Student: The target is the bacterial group II intron-encoded protein LtrA.

Target sequence: MATNETEKVRQLQRSLYRKAKQEPQTKFYSLYDKLCREDVLWEAWRQVRLNQGAPGIDGVSIREIEENGQAVTLIQQLQAQLRKQTYHFDAVRRVDIPKPQGGTRPLGIATVKDRIVQTAMKLVLEPIGSPGIIMQQQEKNASR

Starting nanobody, numbered sequentially like the target: EVQLVESGGGLVQAGGSLRLSCVASGITVEDNALAWYRQPPGNERDWVATIWGSLTEYADSVKGRFTVSRDNAKNTLYLQMNSLEPEDTATYYCWDNNNKIWGQGTLVTVSS

A model of the two together, with the target as the first chain:
């Protein structure tokens, strides 16, 4: 379901893709500012919310953020920390996931905050054709 | 002209450590989305780590062992590699997402 933020991010991604493919010598010197955009962070939150998933090491769930009405504050805090370059990722929470045949496999669960920032990075870098980083993160976060 | 020059590679025994450097010119490392990749012999380049502002991300195979950092005054990107394993043997490349530029690489060989 498209929102205003979703449409703005799609427009941004199309613009980045066109520049990267149609102007091969184009320099991208404002990419970090795009990571800090409110619409990018809101779209990242929307995608994290739709993927659901267990809380990370801080124990904060998607449900808690939604029920306590804290999404606006969270996005504002993330934006401020990104602009000041003071945001740092936490360690993942390690869990063992049962296999259908028996035994387990390890899974690392990032905090919801970290998933938002990681998704925002993907939204900006993927259209430019950054090798490998975004697909690896997306596959890991989706394999629950 | 944008240039990335890697150094610090060499031969090291398993369990050892190395620090790679990537000196940049024509860009400022402070705000660019910069990354390390590696190409094992006979294989494609694999992503290792990214630094973008204060944000750092790592491939699963190196988390806890490798640390990416930078020194803005020297315009240099670093990769600290600890607890090296033979599977870490590769040519390591610096990559600048903003300019889509690779360095020429530095060879790391980890012996058992």
């Amino acid at each position: 379901m498209a929102t205003n933020e979703t449409e703005k991010v799609r427009q941004l991604q199309r613009s980045l893709y066109r520049k990267a493919k149609q102007e091969p010598q184009t320099k991208f010197y404002s990419l970090y500012d795009k990571l800090c955009r409110e619409d990018v962070l809101w779209e990242a939150w929307r995608q994290v919310r739709l993927n659901q998933g267990a809380p990370g090491i801080d124990g904060v769930s998607i449900r808690e953020i939604e029920e306590n009405g804290q999404a606006v504050t969270l996005i504002q805090q993330l934006q401020a920390q990104l602009r000041k370059q003071t945001y740092h990722f936490d360690a993942v929470r390690r869990v063992d996931i049962p296999k259908p045949q028996g035994g387990t496999r390890p899974l690392g669960i990032a905090t919801v905050k970290d998933r938002i920032v990681q998704t925002a990075m993907k939204l900006v870098l993927e259209p430019i054709g950054s090798p490998g980083i975004i697909m690896q993160q997306q596959e890991k976060n989706a394999s629950r | 002209e944008v240039q990335l020059v890697e150094s610090g590679g060499g031969l090291v025994q398993a369990g050892g450590s190395l620090r790679l450097s990537c000196v940049a010119s024509g860009i400022t490392v402070e705000d660019n989305a910069l990354a390390w990749y590696r190409q094992p012999p006979g294989n494609e380049r694999d992503w290792v780590a990214t630094i973008w502002g204060s944000l750092t991300e790592y491939a699963d195979s190196v988390k806890g062992r490798f640390t990416v950092s930078r020194d803005n005054a020297k315009n240099t990107l670093y990769l600290q590699m600890n607890s090296l394993e033979p599977e870490d043997t590769a040519t390591y490349y610096c990559w600048d997402n903003n300019n889509k530029i690779w360095g020429q690489g530095t060879l790391v060989t980890v012996s058992s």

All structures and binding effects here are computed, not measured.

True or false: p.Trp52Leu would boost the binder's affinity for the target.

Tutor: False; predicted affinity drops sharply. In CDR2, Trp52 lies against a hydrophobic patch formed by target Leu31, Tyr32, Leu35, Met121, Val124 and Leu125. With leucine, no reliable binding pose emerges, perhaps because it covers too little of that surface.

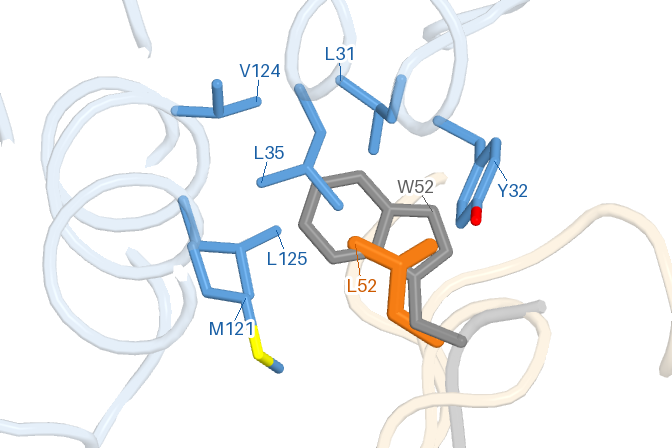
Binder p.Trp52Leu beside target Leu31, Tyr32, Met121 and Leu125, with the old side chain gray, the new one orange and target residues blue. Dashes in these pictures mark polar contacts in a single prediction; the text counts only contacts that most of the models share.

Student: What happens to affinity when p.Asn99Tyr is introduced?

Tutor: Predicted affinity rises greatly, and this design replaces the start as our reference. Both CDR3 residues touch target Lys27. An aromatic ring may offer the lysine's long side chain a broader surface to rest on.

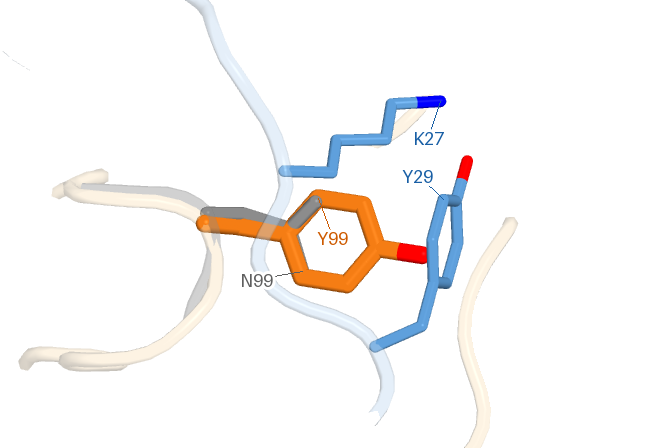
Binder p.Asn99Tyr with target Lys27 and Tyr29.

Student: Would the p.Tyr99Gln variant outcompete the reference?

Tutor: No, it is predicted to lose by a wide margin. Glutamine still reaches target Lys27, suggesting that the ring matters beyond mere contact. Binder Ser54 also loses a hydrogen bond to the backbone of target Gln85.

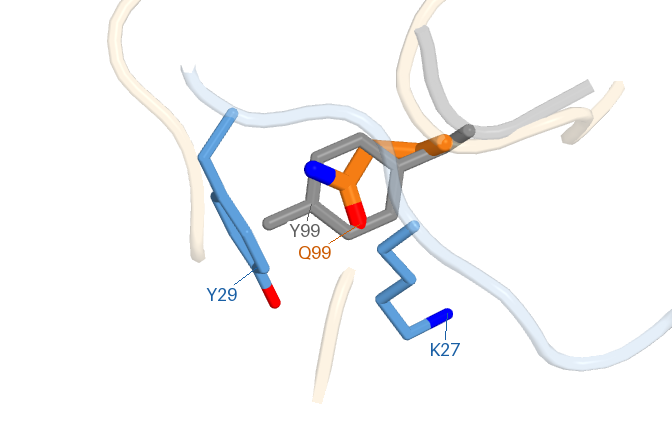
Binder p.Tyr99Gln with target Lys27 and Tyr29.

Student: True or false: p.Ser54Lys + p.Leu55Met + p.Trp95Phe would boost affinity.

Tutor: False; modelled affinity falls steeply. In CDR2, Lys54 touches target His88, giving up serine's hydrogen bonds to the target backbone at Gln85 and Tyr87. Met55 keeps leucine's contacts with target Leu82, Tyr87, Phe89 and Val117 but misses Met121. In CDR3, Trp95 rests on target Pro131, whereas Phe95 only grazes Ser130. Any of these losses could contribute.

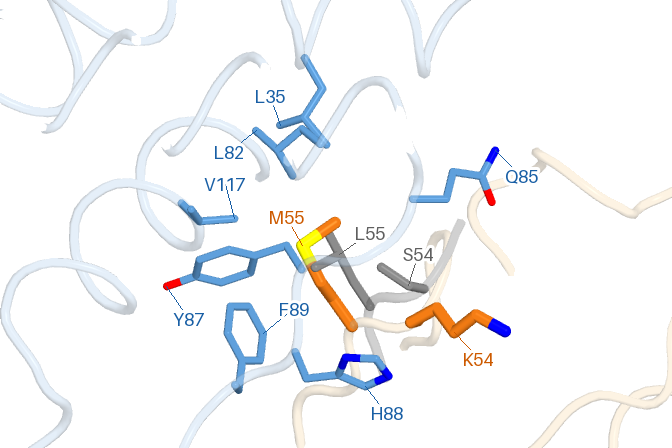
Binder p.Ser54Lys + p.Leu55Met with target Gln85, Tyr87, His88 and Phe89.

Student: What does p.Leu55Ala + p.Glu57Asp + p.Tyr99Ile do to affinity?

Tutor: Predicted affinity falls a long way, and the binder cannot be placed with confidence. Alanine probably underfills Leu55's hydrophobic site, and isoleucine removes the ring beside target Lys27. CDR2's Glu57 touches target Phe89 and hydrogen-bonds to Gln118, which the shorter aspartate may not reach. These effects cannot be separated.

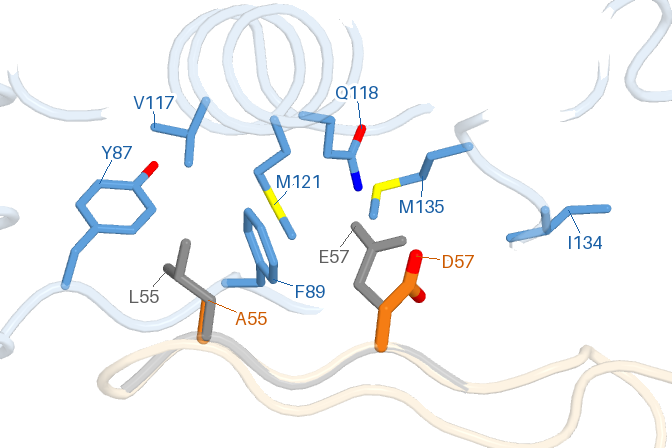
Binder p.Leu55Ala + p.Glu57Asp laid onto the reference pose, near target Phe89, Gln118 and Met121.

Student: With Tyr99 present, would p.Trp52Leu outcompete the reference?

Tutor: No, it is expected to bind far more weakly. Again there is no convincing pose, so Tyr99 apparently cannot make up for losing tryptophan's broad hydrophobic contact.

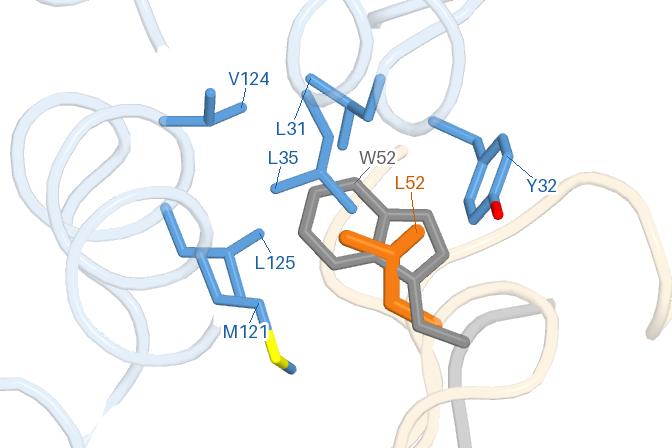
Binder p.Trp52Leu with target Tyr32, Leu35, Met121 and Val124.

Student: True or false: p.Asn98Val would strengthen binding.

Tutor: False; predicted binding is much weaker. Asn98 in CDR3 hydrogen-bonds to the backbone of target Phe28 through both its own backbone and its side chain, and nestles against target Phe28 and Leu31. Valine still touches Phe28 but loses both bonds and the Leu31 contact. It has no amide, and its branching may also disturb the backbone pairing.

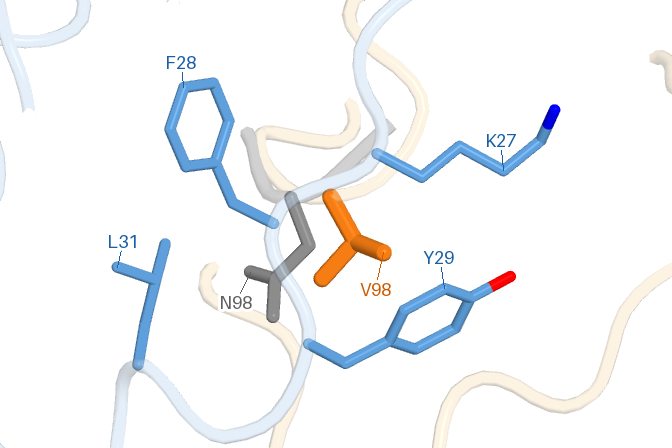
Binder p.Asn98Val with target Phe28 and Leu31.

Student: How does affinity respond to p.Trp52Asn + p.Glu57Asn + p.Asn97Arg?

Tutor: It drops heavily in the prediction, with no dependable pose. Putting a small polar residue on Trp52's hydrophobic patch is a plausible cause. But the design also replaces Glu57, which bonds to target Gln118, and CDR3's Asn97, which touches target Leu125 and hydrogen-bonds to Ser130, so no single substitution takes the blame.

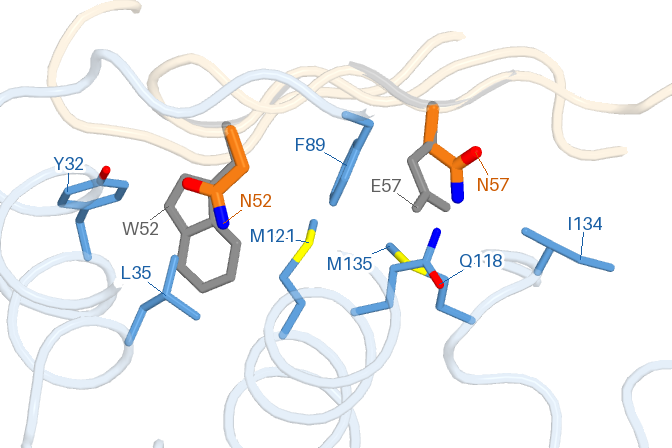
Binder p.Trp52Asn + p.Glu57Asn laid onto the reference pose, near target Tyr32, Gln118 and Met121.

Student: Would p.Glu57Met beat the reference to the target?

Tutor: Plausibly not; they are predicted to be evenly matched, so Glu57 stays. Methionine keeps the contacts with target Phe89 and Gln118 and adds Met121, but gives up the hydrogen bond to Gln118. The nonpolar gain may roughly cancel the polar loss.

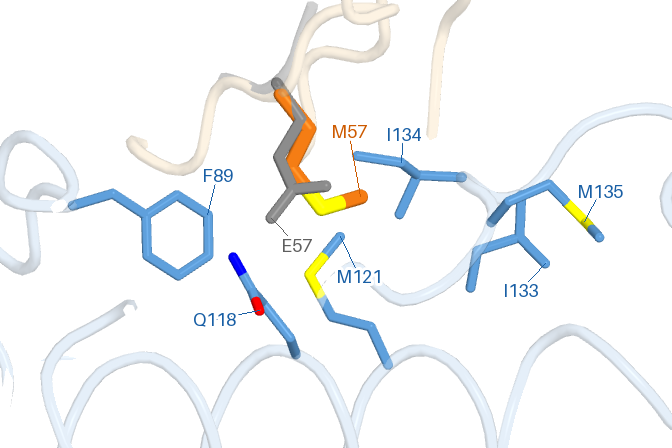
Binder p.Glu57Met with target Phe89, Gln118 and Met121.

Student: True or false: p.Trp52Val would raise affinity.

Tutor: False; computed affinity plunges, and no trustworthy pose remains. Valine is hydrophobic but probably too short to bridge target Tyr32 and Met121 as tryptophan does.

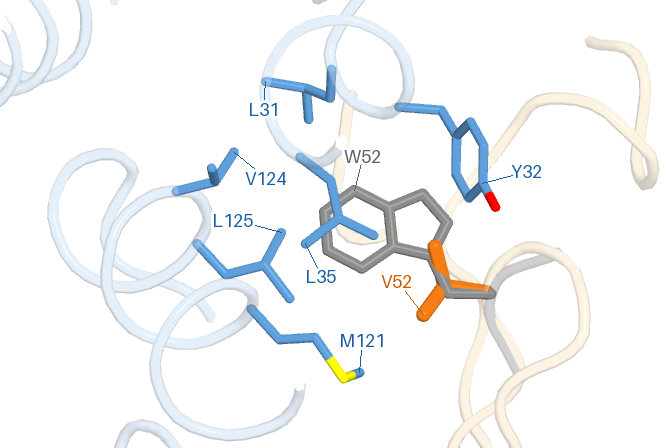
Binder p.Trp52Val laid onto the reference pose, near target Tyr32, Met121 and Leu125.

Student: What happens to affinity with p.Tyr99Arg?

Tutor: It is predicted to fall sharply, leaving the binder's placement uncertain. Arginine replaces the ring beside target Lys27 with a positive charge, which may repel the lysine. Neutral glutamine also fares poorly, though, so charge is unlikely to be the whole explanation.

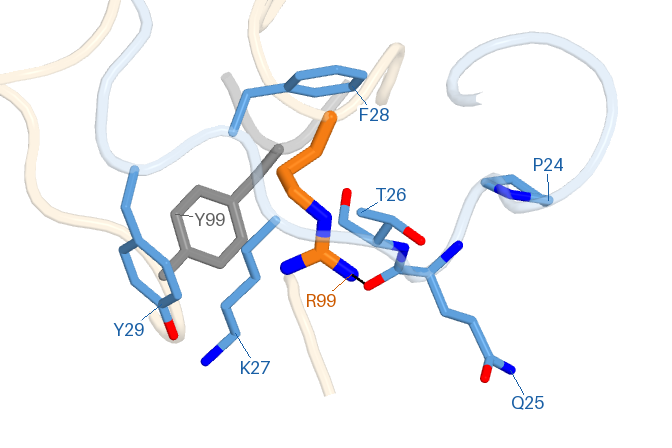
Binder p.Tyr99Arg with target Thr26, Lys27 and Tyr29.

Student: Would p.Trp95Tyr + p.Asn98Ser + p.Tyr99Val outcompete the reference?

Tutor: No, the prediction puts it far behind. The original residues hold target Pro131, Phe28, Leu31 and Lys27, while none of their replacements makes a lasting contact. The binder shifts, and its framework Trp47 leaves target Ile133. Together, these CDR3 positions seem to keep it seated.

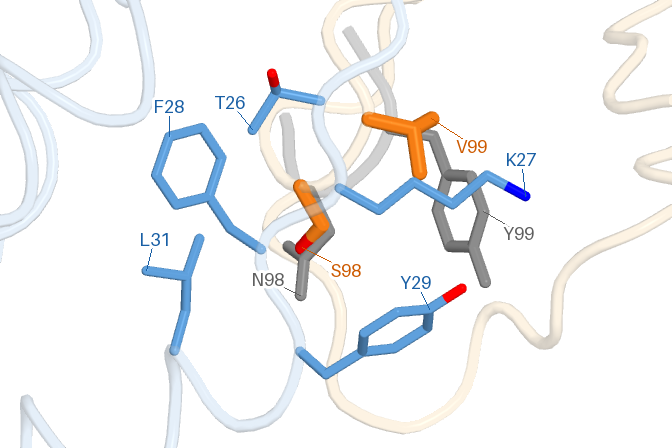
Binder p.Asn98Ser + p.Tyr99Val with target Lys27, Phe28 and Leu31.

Student: True or false: p.Trp52Leu + p.Asn97Phe + p.Lys100Val would boost affinity.

Tutor: True, predicted affinity goes up, and all three substitutions enter the reference. Leu52 keeps only target Tyr32 and Met121 from tryptophan's patch. Phe97 gives up the hydrogen bond to target Ser130 but spreads over Leu125, Ile128 and Gly129. Also in CDR3, Val100 trades lysine's bond to the backbone of target Ile128 for contact with Phe28.

Elsewhere, binder Trp95 gains target Ile128, while binder Asp31, Tyr37 and Trp47 lose their links to target Gln85, Pro131 and Ile133, respectively. Since p.Trp52Leu alone is so damaging in the predictions, the new hydrophobic CDR3 contacts probably compensate, though the shares of Phe97 and Val100 are unknown.

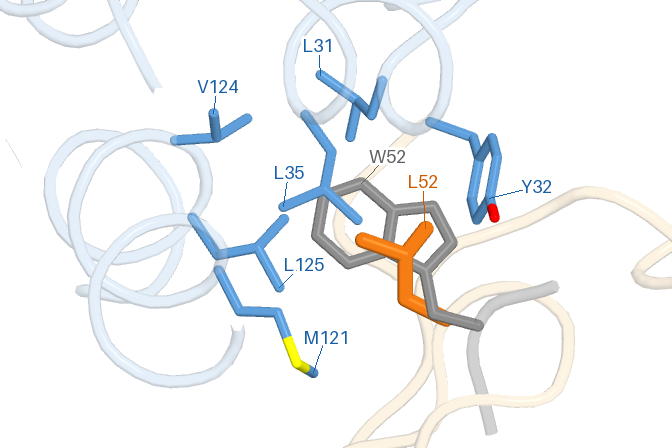
Binder p.Trp52Leu with target Tyr32, Met121 and Leu125.

Student: What happens when p.Glu57Met is introduced into this reference?

Tutor: Predicted affinity rises, and Met57 is carried forward. Here Glu57 touches target Gln118 without a hydrogen bond. Methionine keeps that contact and adds target Met121, although binder Trp95 loses target Ile128. Having no bond to sacrifice may explain why a previously neutral substitution now helps.

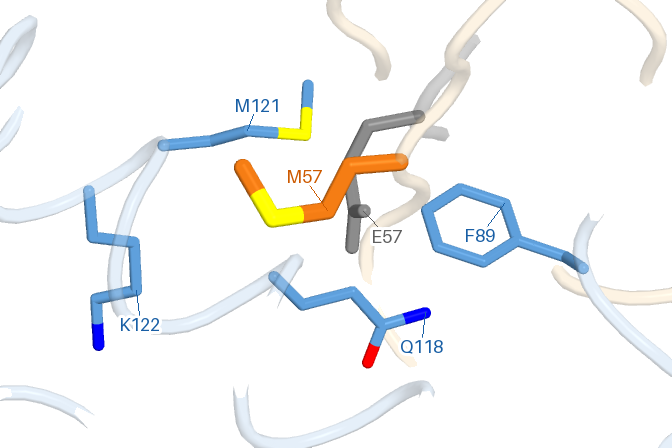
Binder p.Glu57Met with target Gln118 and Met121.

Student: Would the p.Thr28Asn variant outcompete the reference?

Tutor: Plausibly not; their modelled affinities are about level, and Thr28 stays. Neither residue at this CDR1 position engages the target consistently. Binder Trp95 regains target Ile128, without evident benefit.

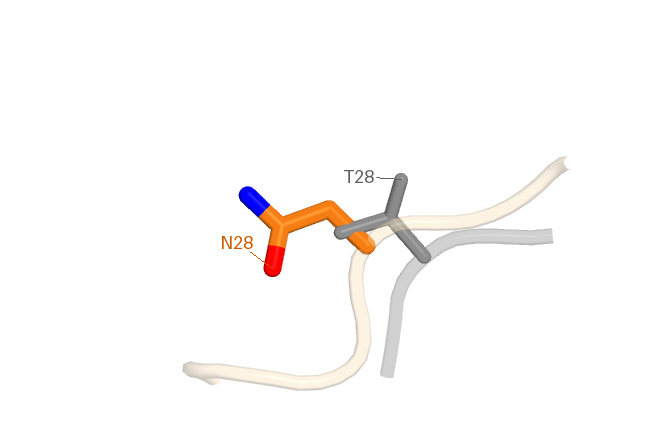
Binder p.Thr28Asn, with no target residue near enough to draw.

Student: True or false: p.Asn98Leu would tighten binding.

Tutor: False; predicted affinity falls greatly. Leucine preserves the backbone pairing with target Phe28 and the contacts with Phe28 and Leu31, but cannot form the side-chain hydrogen bond. Binder Ala33 also loses target Leu125. Valine lacks the same bond, which points to asparagine's amide as the important feature.

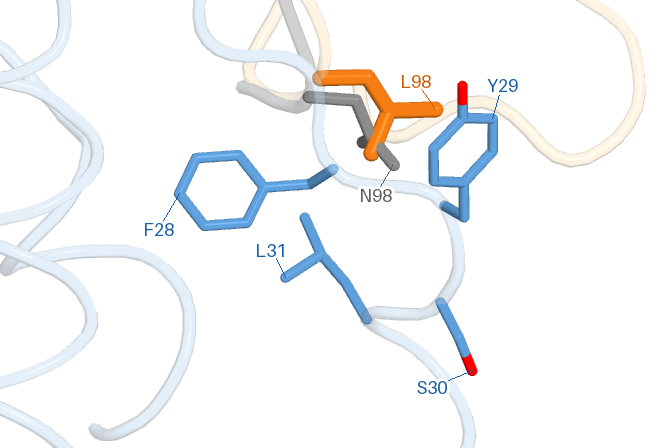
Binder p.Asn98Leu with target Phe28 and Leu31.

Student: What becomes of affinity with p.Ala33Pro + p.Leu52Arg + p.Trp95Tyr?

Tutor: It is predicted to drop steeply, with no credible pose. In the reference, CDR1's Ala33 touches target Leu125, Leu52 meets target Tyr32, and Trp95 lies on target Gly129. Arginine may bury a charge in the hydrophobic patch, proline may distort its loop, and tyrosine offers a smaller ring. Without a pose, contacts cannot say which matters.

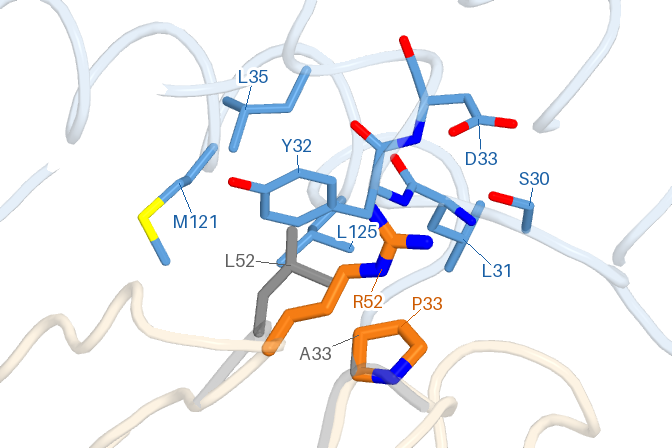
Binder p.Ala33Pro + p.Leu52Arg laid onto the reference pose, near target Tyr32, Met121 and Leu125.

Student: Which design comes out best overall?

Tutor: The one carrying p.Trp52Leu + p.Glu57Met + p.Asn97Phe + p.Asn99Tyr + p.Lys100Val. It is predicted to bind far better than the start, with a confidently modelled interface.

Final sequence: EVQLVESGGGLVQAGGSLRLSCVASGITVEDNALAWYRQPPGNERDWVATILGSLTMYADSVKGRFTVSRDNAKNTLYLQMNSLEPEDTATYYCWDFNYVIWGQGTLVTVSS

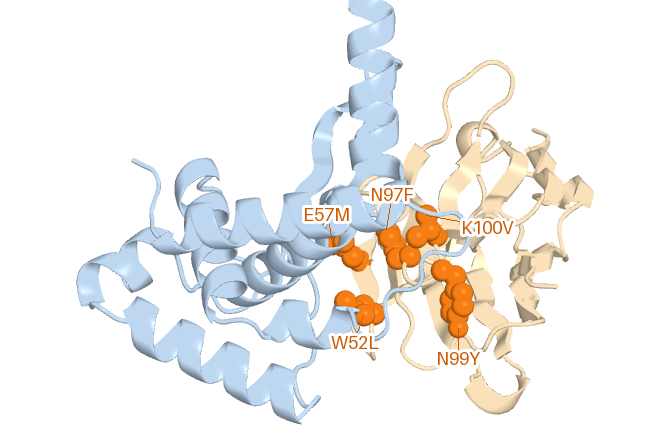
The final complex, with the target pale blue, the binder pale orange and side chains that differ from the start as orange spheres.

Student: What does this target want from a binder?

Tutor: The predictions favor a largely hydrophobic interface with a precise polar anchor. In CDR3, that means Asn98 bonding to the backbone of target Phe28, and Tyr99 lying against target Lys27, to which it also hydrogen-bonds in the final design. They also favor, as a set with Leu52, aromatic Phe97 over target Leu125 and Ile128 and nonpolar Val100 against target Phe28.

In CDR2, position 52 needs tryptophan's bulk unless those CDR3 substitutions accompany leucine. In that setting, nonpolar Met57 is preferred beside target Met121. Binder Leu55, against target Tyr87, Phe89 and Met121, looks worth keeping, as does binder Trp95, though neither is changed alone.

The predictions disfavor replacing the amide at binder position 98, removing the ring at 99 or shrinking 52 on its own. Polar or charged residues at 52 also look risky, though they appear only in combinations.